Researcher: The target is 4a-hydroxytetrahydrobiopterin dehydratase from Actinocrinis sp., possibly one domain of it, and the binder is a nanobody.

Target sequence: MAERAPLDHRTVEHLLGSLEGWTREGDTIRRVYQADDFPGAIHLVNVVAVLAEQARHHPDIDIRWRTLTFTLSTHDAGDKVTMADIRLAEQINDAISTQPAAR

Starting nanobody: QVQLQESGGGLVQAGGSLRLSCAASGNIGITLFMGWYRQAPGKEREFVAGIYLGGYLYYADSVKGRFTISRDNAKNTVYLQMNSLKPEDTAVYYCAVKLIGLSSGTPSKDYWGQGTQVTVSS

Predicted structure:
Amino acid sequence: MAERAPLDHRTVEHLLGSLEGWTREGDTIRRVYQADDFPGAIHLVNVVAVLAEQARHHPDIDIRWRTLTFTLSTHDAGDKVTMADIRLAEQINDAISTQPAAR
Amino acid sequence: QVQLQESGGGLVQAGGSLRLSCAASGNIGITLFMGWYRQAPGKEREFVAGIYLGGYLYYADSVKGRFTISRDNAKNTVYLQMNSLKPEDTAVYYCAVKLIGLSSGTPSKDYWGQGTQVTVSS
Repeated sequence: MAERAPLDHRTVEHLLGSLEGWTREGDTIRRVYQADDFPGAIHLVNVVAVLAEQARHHPDIDIRWRTLTFTLSTHDAGDKVTMADIRLAEQINDAISTQPAAR
Repeated sequence: QVQLQESGGGLVQAGGSLRLSCAASGNIGITLFMGWYRQAPGKEREFVAGIYLGGYLYYADSVKGRFTISRDNAKNTVYLQMNSLKPEDTAVYYCAVKLIGLSSGTPSKDYWGQGTQVTVSS
């Protein structure tokens, strides 16, 4: 199912209500996550990479030591948020909640 | 739905070995995590070892060097090889699997086995 139609900001804000840690930043959604250590951050990036490849939809990922910033929008929808972004954000949250506790 | 079938527990003397198995069946989907937790009497359930999506292996400090987790993807089975067992490893061992939700708005779901008893005598 192609969920790449752009969503208006009101709809995005509604969907963010059930999307822990994500905020709207203009025409993107974004989550900042701090891992317990750098190897943990890198492991999460690699988990997210597998999810993104399966979805054929990819976040921008900023890695600052153990702090990650995930930014999602859909380029072929005019760089707007789509349901593809929302679904991947949900999967990223699942990956975050599955991370092992501090090593 | 997903069903987990654990095996391999039992009674063993200190210094011995056991191998636990957990076979997952049903509508598996994308697996974020497969692994093992344990709970000794009067204690809280604790993480033992796990395989995360992407093939990353994690171990609790108390078992590093003694336990090895592995997975047979073709059989959807995870194994825990437990060597150099100590009385403090005595616990019920639970297989756990976390699957990604299949559609938007559907949360990921945790599945737990019924547990298998491991008893290590001195």

Where is the site?

Modeller: Mainly on target helices spanning His43 to Gln54 and Met83 to Ser97, plus the following loop. Numbering is sequential along each chain, and substitutions are always in the binder. All structures and outcomes here are computed predictions, with no binding measured.

Researcher: Binder Tyr56 and Tyr58 in CDR2 both touch target His43, hydrogen-bonding to target Asn46 and His43 respectively. What does p.Tyr56Phe + p.Tyr58Arg do?

Modeller: Predicted affinity falls, and no reliable pose emerges. Losing the hydroxyls or adding positive charge could be responsible.

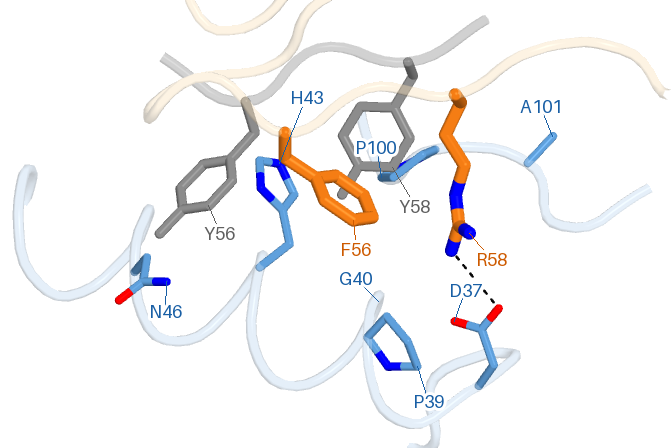
The p.Tyr56Phe + p.Tyr58Arg pair near target His43, Asn46 and Pro100, with old side chains gray, new ones orange and target residues blue. Throughout, dashed lines are the polar contacts of just the one model drawn; the description keeps to bonds found in a majority of the models.

Researcher: Tyr58 also rests on target Pro100. How does p.Tyr58Asp compare?

Modeller: It probably outperforms the starting design and becomes the template, our running best. Asp58 forms a salt bridge with target Arg103, and binder Tyr56 now reaches Pro100. Charge pairing likely helps, and could explain why arginine fared poorly.

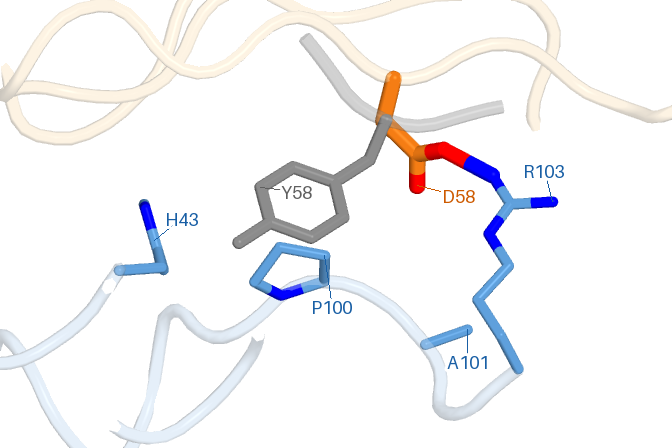
Close-up of p.Tyr58Asp with target His43, Pro100 and Arg103.

Researcher: Phe33 in CDR1 grazes target Thr98, and Leu102 in CDR3 grazes target Arg87. Does p.Phe33Lys + p.Leu102Phe gain or lose affinity?

Modeller: Neither; predicted affinity is about conserved, so the template stays. Lys33 packs against Thr98, but binder Lys98 loses its hydrogen bond there, perhaps cancelling any benefit. Phe102 remains peripheral.

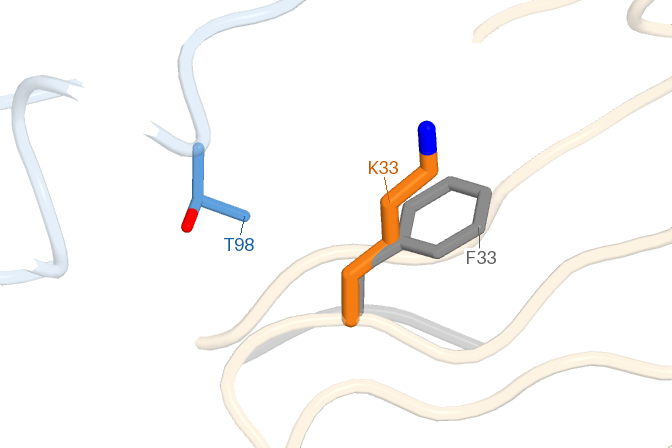
Close-up of p.Phe33Lys with target Thr98.

Researcher: Tyr52 in CDR2 lies against target His43, Thr98 and Pro100. What follows from p.Tyr52Thr?

Modeller: Predicted affinity falls sharply, with no dependable pose. Threonine is presumably too short to bridge helix and loop as the ring does.

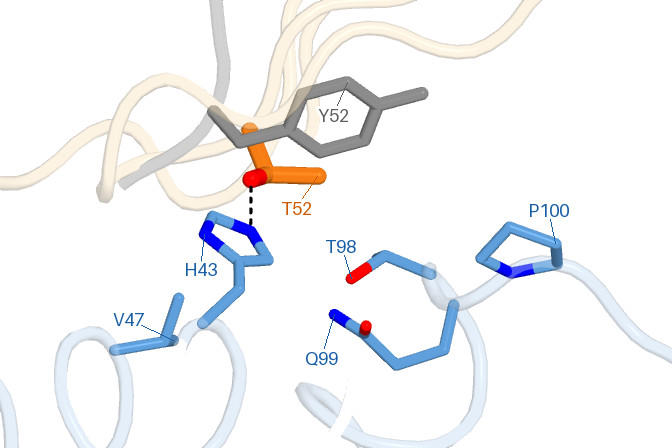
Close-up of p.Tyr52Thr with target His43, Thr98 and Pro100.

Researcher: Back at Phe33, on the edge of target Thr98, how does p.Phe33Leu fare?

Modeller: It probably underperforms the template by a wide margin, and its placement is uncertain. So faint a contact doesn't explain that, especially as lysine was tolerated.

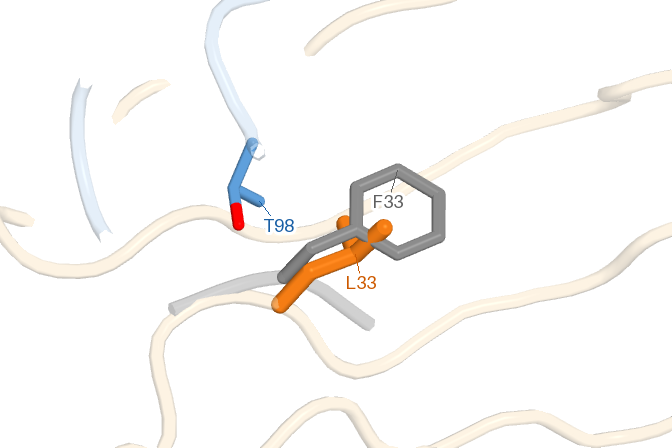
Close-up of p.Phe33Leu with target Thr98.

Researcher: Leu32 in CDR1 touches target Asp94 and Thr98, while Tyr56 covers target His43 and Pro100. What about p.Leu32Ile + p.Tyr56Gln?

Modeller: It is predicted to lose much affinity and finds no settled pose. Isoleucine's branching near the backbone may fit badly, or polar glutamine may pack poorly.

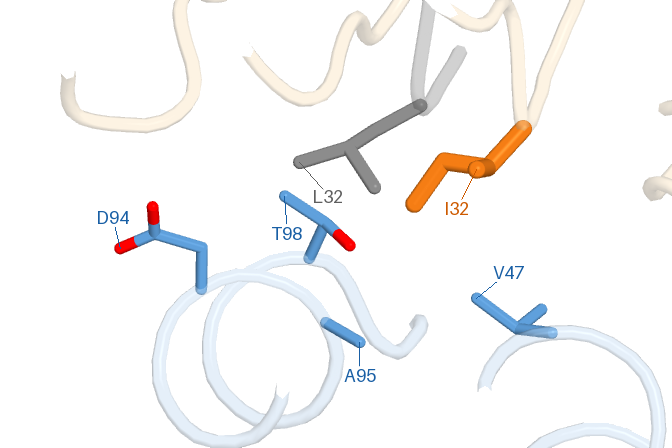
Close-up of p.Leu32Ile with target Asp94, Ala95 and Thr98.

Researcher: Tyr52 and Tyr56 share target His43 and Pro100. What is the effect of p.Tyr52Arg + p.Tyr56Thr?

Modeller: Predicted affinity drops steeply, without a trustworthy pose. Removing both rings plausibly leaves that patch poorly covered, though their separate effects are unknown.

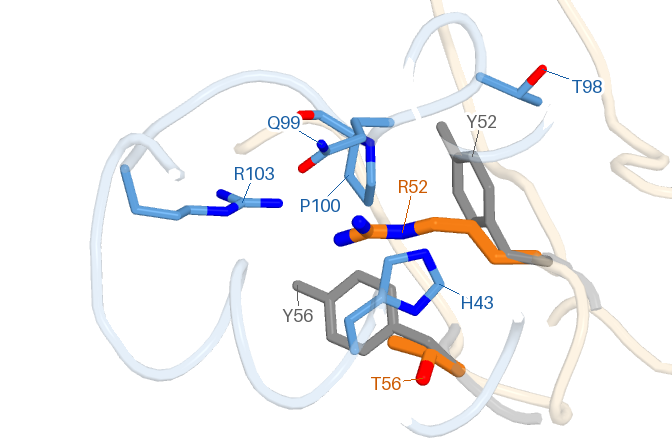
The p.Tyr52Arg + p.Tyr56Thr variant laid onto the template's pose, near target His43, Thr98 and Pro100.

Researcher: Binder Lys98 in CDR3 packs against and hydrogen-bonds to target Thr98. How does p.Lys98Asn compare?

Modeller: It probably falls far short of the template, with no convincing pose. Asparagine can hydrogen-bond, but likely lacks the reach, and it removes the charge.

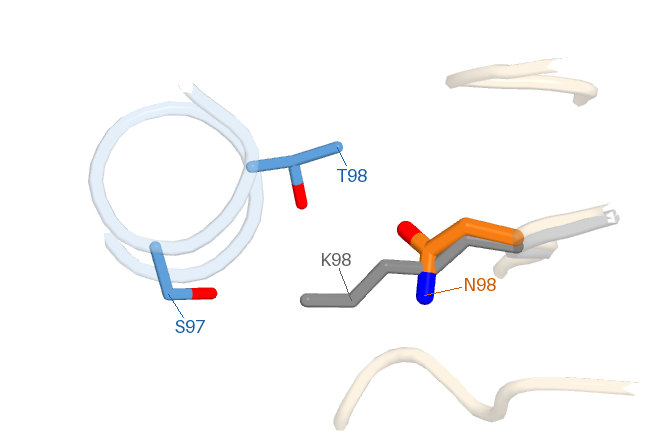
The p.Lys98Asn variant laid onto the template's pose, near target Ser97 and Thr98.

Researcher: Phe33 brushes target Thr98, and Pro107 in CDR3 brushes target Asp94. Does p.Phe33Ser + p.Pro107Phe gain or lose?

Modeller: It loses heavily in predicted affinity, and its position is unresolved. Either substitution might disturb the binder's own loops; the slight contacts offer little explanation.

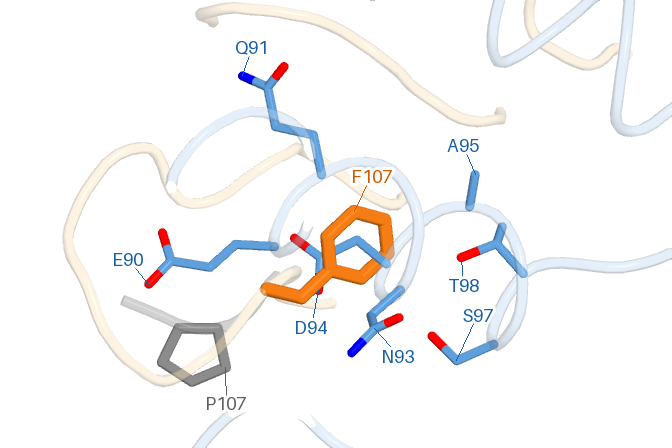
The p.Pro107Phe substitution laid onto the template's pose, near target Glu90, Asp94 and Ser97.

Researcher: Asp58 pairs with target Arg103, and Ser104 in CDR3 hydrogen-bonds to target Glu90. What does p.Asp58Tyr + p.Ser104Asn do?

Modeller: Predicted affinity falls a long way, and no firm pose appears. The reversion removes the salt bridge's acid, but the starting design docked with Tyr58, so Asn104 may contribute too.

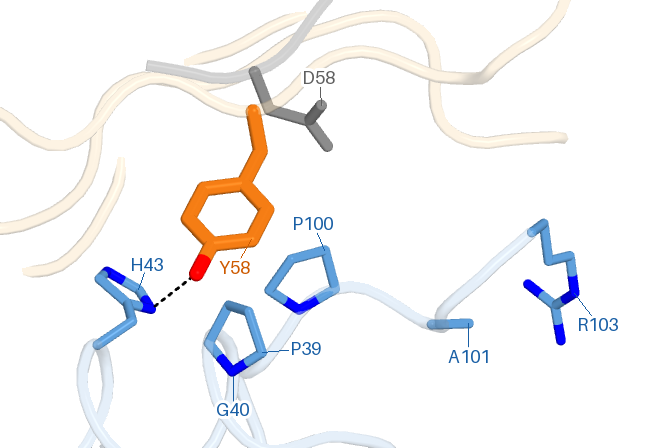
Close-up of p.Asp58Tyr with target His43, Pro100 and Arg103.

Researcher: Gly54 in CDR2 skims target Asn46 and Val50. How does p.Gly54Trp perform?

Modeller: Probably far below the template, with no credible pose. There may be no room against the helix, or the turn may need glycine's flexibility.

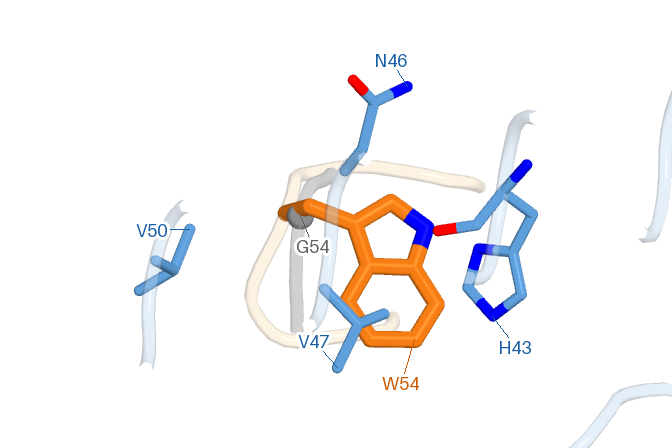
The p.Gly54Trp variant laid onto the template's pose, near target Asn46, Val47 and Val50.

Researcher: In CDR3, Lys98 bonds to target Thr98 and Ser108 rests on target Asp94. Does p.Lys98Arg + p.Ser108Ala gain or lose?

Modeller: It gains predicted affinity and becomes the template. Arg98 keeps the Thr98 contacts and adds a hydrogen bond to target Ser97's backbone, as suits its long, branched donor group. Ala108 still packs against Asp94 and bonds to it through its own backbone. Either could account for the gain.

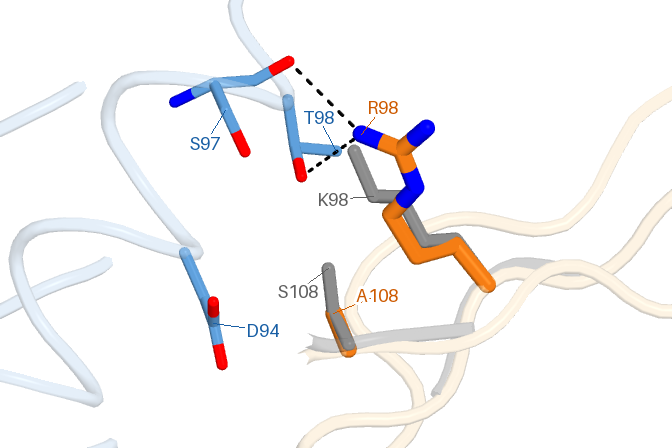
Close-up of p.Lys98Arg + p.Ser108Ala with target Asp94, Ser97 and Thr98.

Researcher: Phe33 still grazes target Thr98, and Tyr56 covers target His43 and Pro100. What comes of p.Phe33Leu + p.Tyr56Val?

Modeller: Predicted affinity holds about steady, and the template stays. Leu33 packs against Thr98, Val56 keeps only His43, and binder Tyr52 picks up target Gln99, while binder Tyr59 loses a backbone hydrogen bond to target Arg103. Position 56 apparently can do without a ring here. Leu33 fared badly on the earlier template, a difference the contacts don't explain.

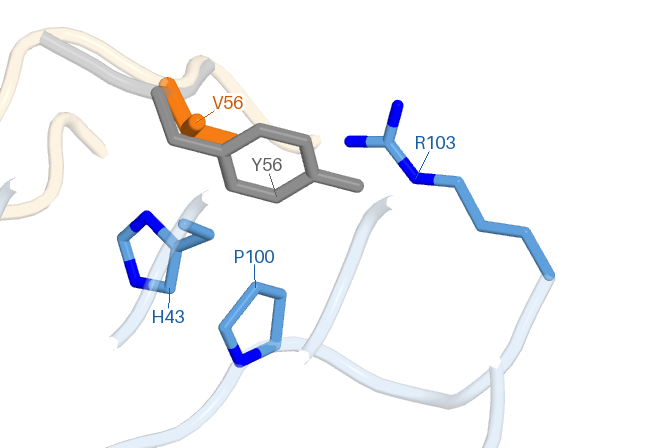
Close-up of p.Tyr56Val with target His43, Pro100 and Arg103.

Researcher: Tyr52 spans target His43, Thr98 and Pro100, and Ile100 in CDR3 sits against target Leu51, Gln91 and Asp94. How does p.Tyr52Trp + p.Ile100Leu compare?

Modeller: It probably underperforms the template badly and lacks a reliable pose. Both substitutions keep the general chemistry, suggesting that shape matters at one or both positions.

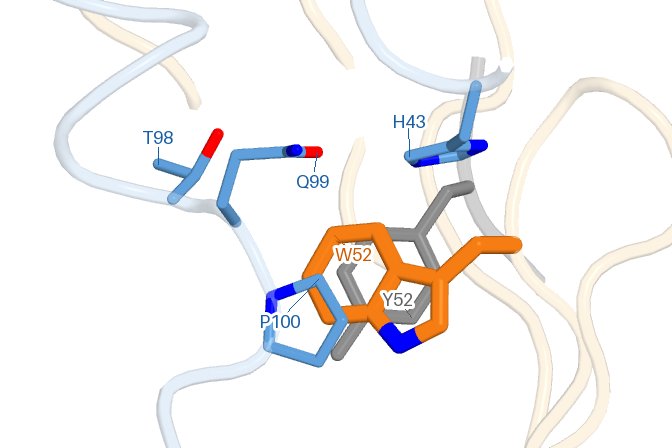
Close-up of p.Tyr52Trp with target His43, Thr98 and Pro100.

Researcher: Pro107 only just meets target Asp94. Does p.Pro107Phe alone gain or lose?

Modeller: It is predicted to lose a great deal, with no clear placement. Proline may hold CDR3 in shape, or phenylalanine may crowd the helix.

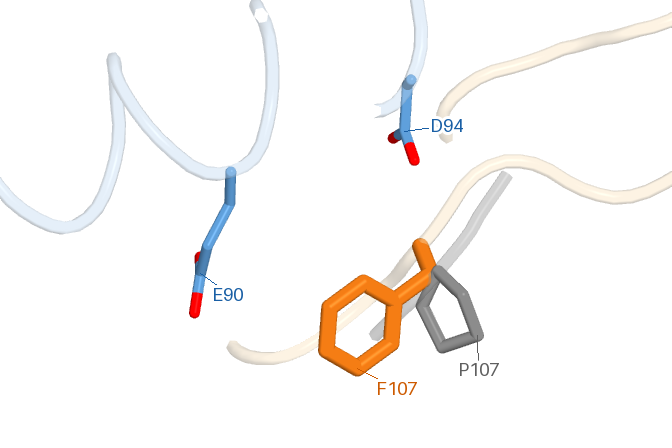
The p.Pro107Phe variant laid onto the template's pose, near target Glu90 and Asp94.

Researcher: Gly54 lies beside target Asn46 and Val50, and Ser104 bonds to target Glu90. What does p.Gly54Lys + p.Ser104Glu do?

Modeller: Predicted affinity plunges, and the pose is undetermined. Lysine may crowd the turn, or Glu104 may repel Glu90.

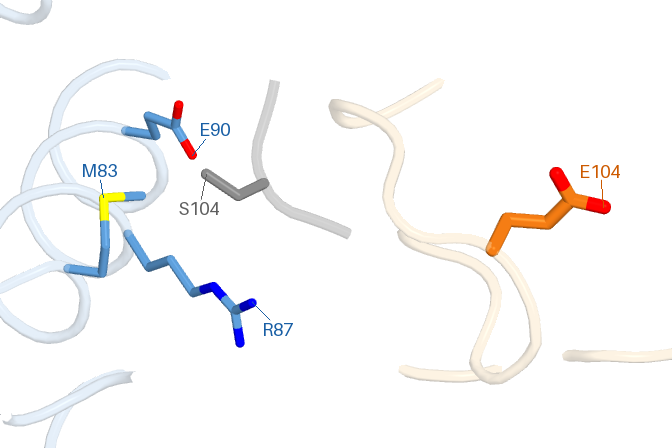
The p.Ser104Glu substitution laid onto the template's pose, near target Met83, Arg87 and Glu90.

Researcher: Leu57 in CDR2 has no lasting target contact, while Ser104 has that Glu90 bond. How does p.Leu57Ile + p.Ser104Ile fare?

Modeller: It probably outperforms the template and replaces it. Ile104 trades the bond for packing against target Met83, Ile86, Arg87 and Glu90, whose nonpolar portions suit a hydrophobic side chain. That is a plausible cause, but Ile57, though still without steady contact, could act indirectly.

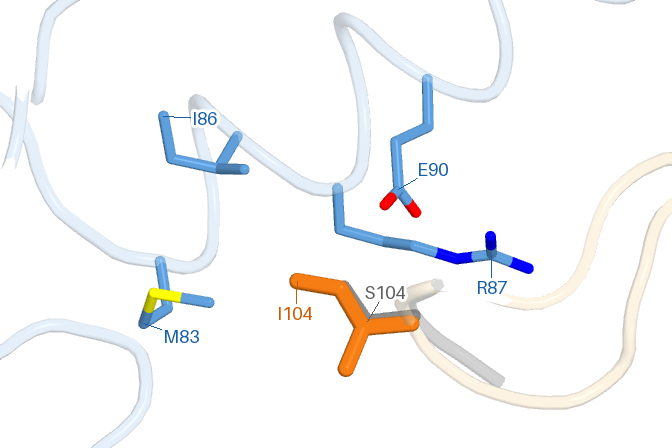
Close-up of p.Ser104Ile with target Met83, Ile86, Arg87 and Glu90.

Researcher: Arg98 bonds to target Ser97 and Thr98, and Ile104 covers the patch around target Ile86. Does p.Arg98Lys + p.Ile104Ser gain or lose?

Modeller: It loses predicted affinity, so the template stays. Lys98 merely packs against Thr98, Ser104 returns to bonding with target Glu90, and binder Gly101 gains a backbone bond to target Asp94. Since Ile57 and Ala108 remain, Arg98, Ile104 or both appear to matter.

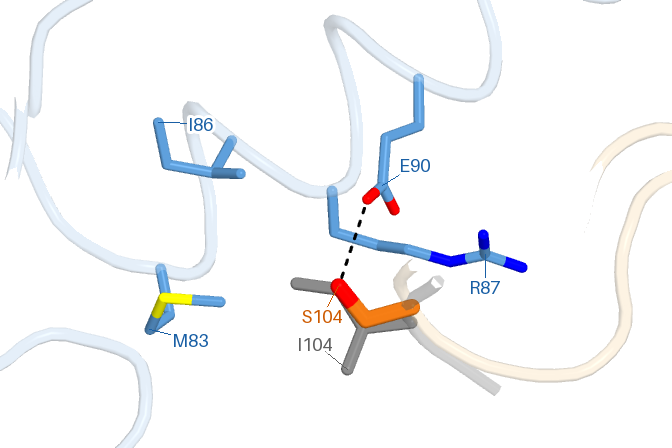
Close-up of p.Ile104Ser with target Met83, Ile86, Arg87 and Glu90.

Researcher: Which design is best overall?

Modeller: The one carrying p.Leu57Ile + p.Tyr58Asp + p.Lys98Arg + p.Ser104Ile + p.Ser108Ala. It is predicted to bind far better than the start, with moderate confidence in the interface.

Final sequence: QVQLQESGGGLVQAGGSLRLSCAASGNIGITLFMGWYRQAPGKEREFVAGIYLGGYIDYADSVKGRFTISRDNAKNTVYLQMNSLKPEDTAVYYCAVRLIGLSIGTPAKDYWGQGTQVTVSS

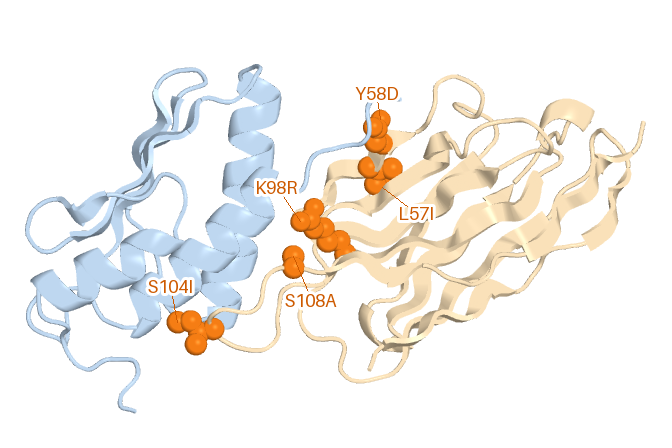
The final complex, with the target pale blue, the binder pale orange and side chains differing from the start as orange spheres.

Researcher: What does this target want from a binder?

Modeller: The predictions favor hydrophobic side chains along its helices: binder Ile30, Leu53 and Ile100 around target Leu51, Leu32 against target Asp94, and Ile104 on the Met83 and Ile86 patch. CDR3's backbone adds hydrogen bonds to target Arg87, Glu90 and Asp94, the last from small Ala108.

Toward the target's loop, they favor tyrosine at binder position 52 and a long donor, probably best arginine, at 98. Aspartate is preferred at 58, although its salt bridge to target Arg103 is not among the final modelled contacts. Position 56 keeps tyrosine but can accept valine in one context.

They argue against shortening binder residues 52 or 98, putting bulk in place of Gly54 or Pro107 and, less certainly, placing an acid beside target Glu90. Even a residue with little target contact can be costly to replace.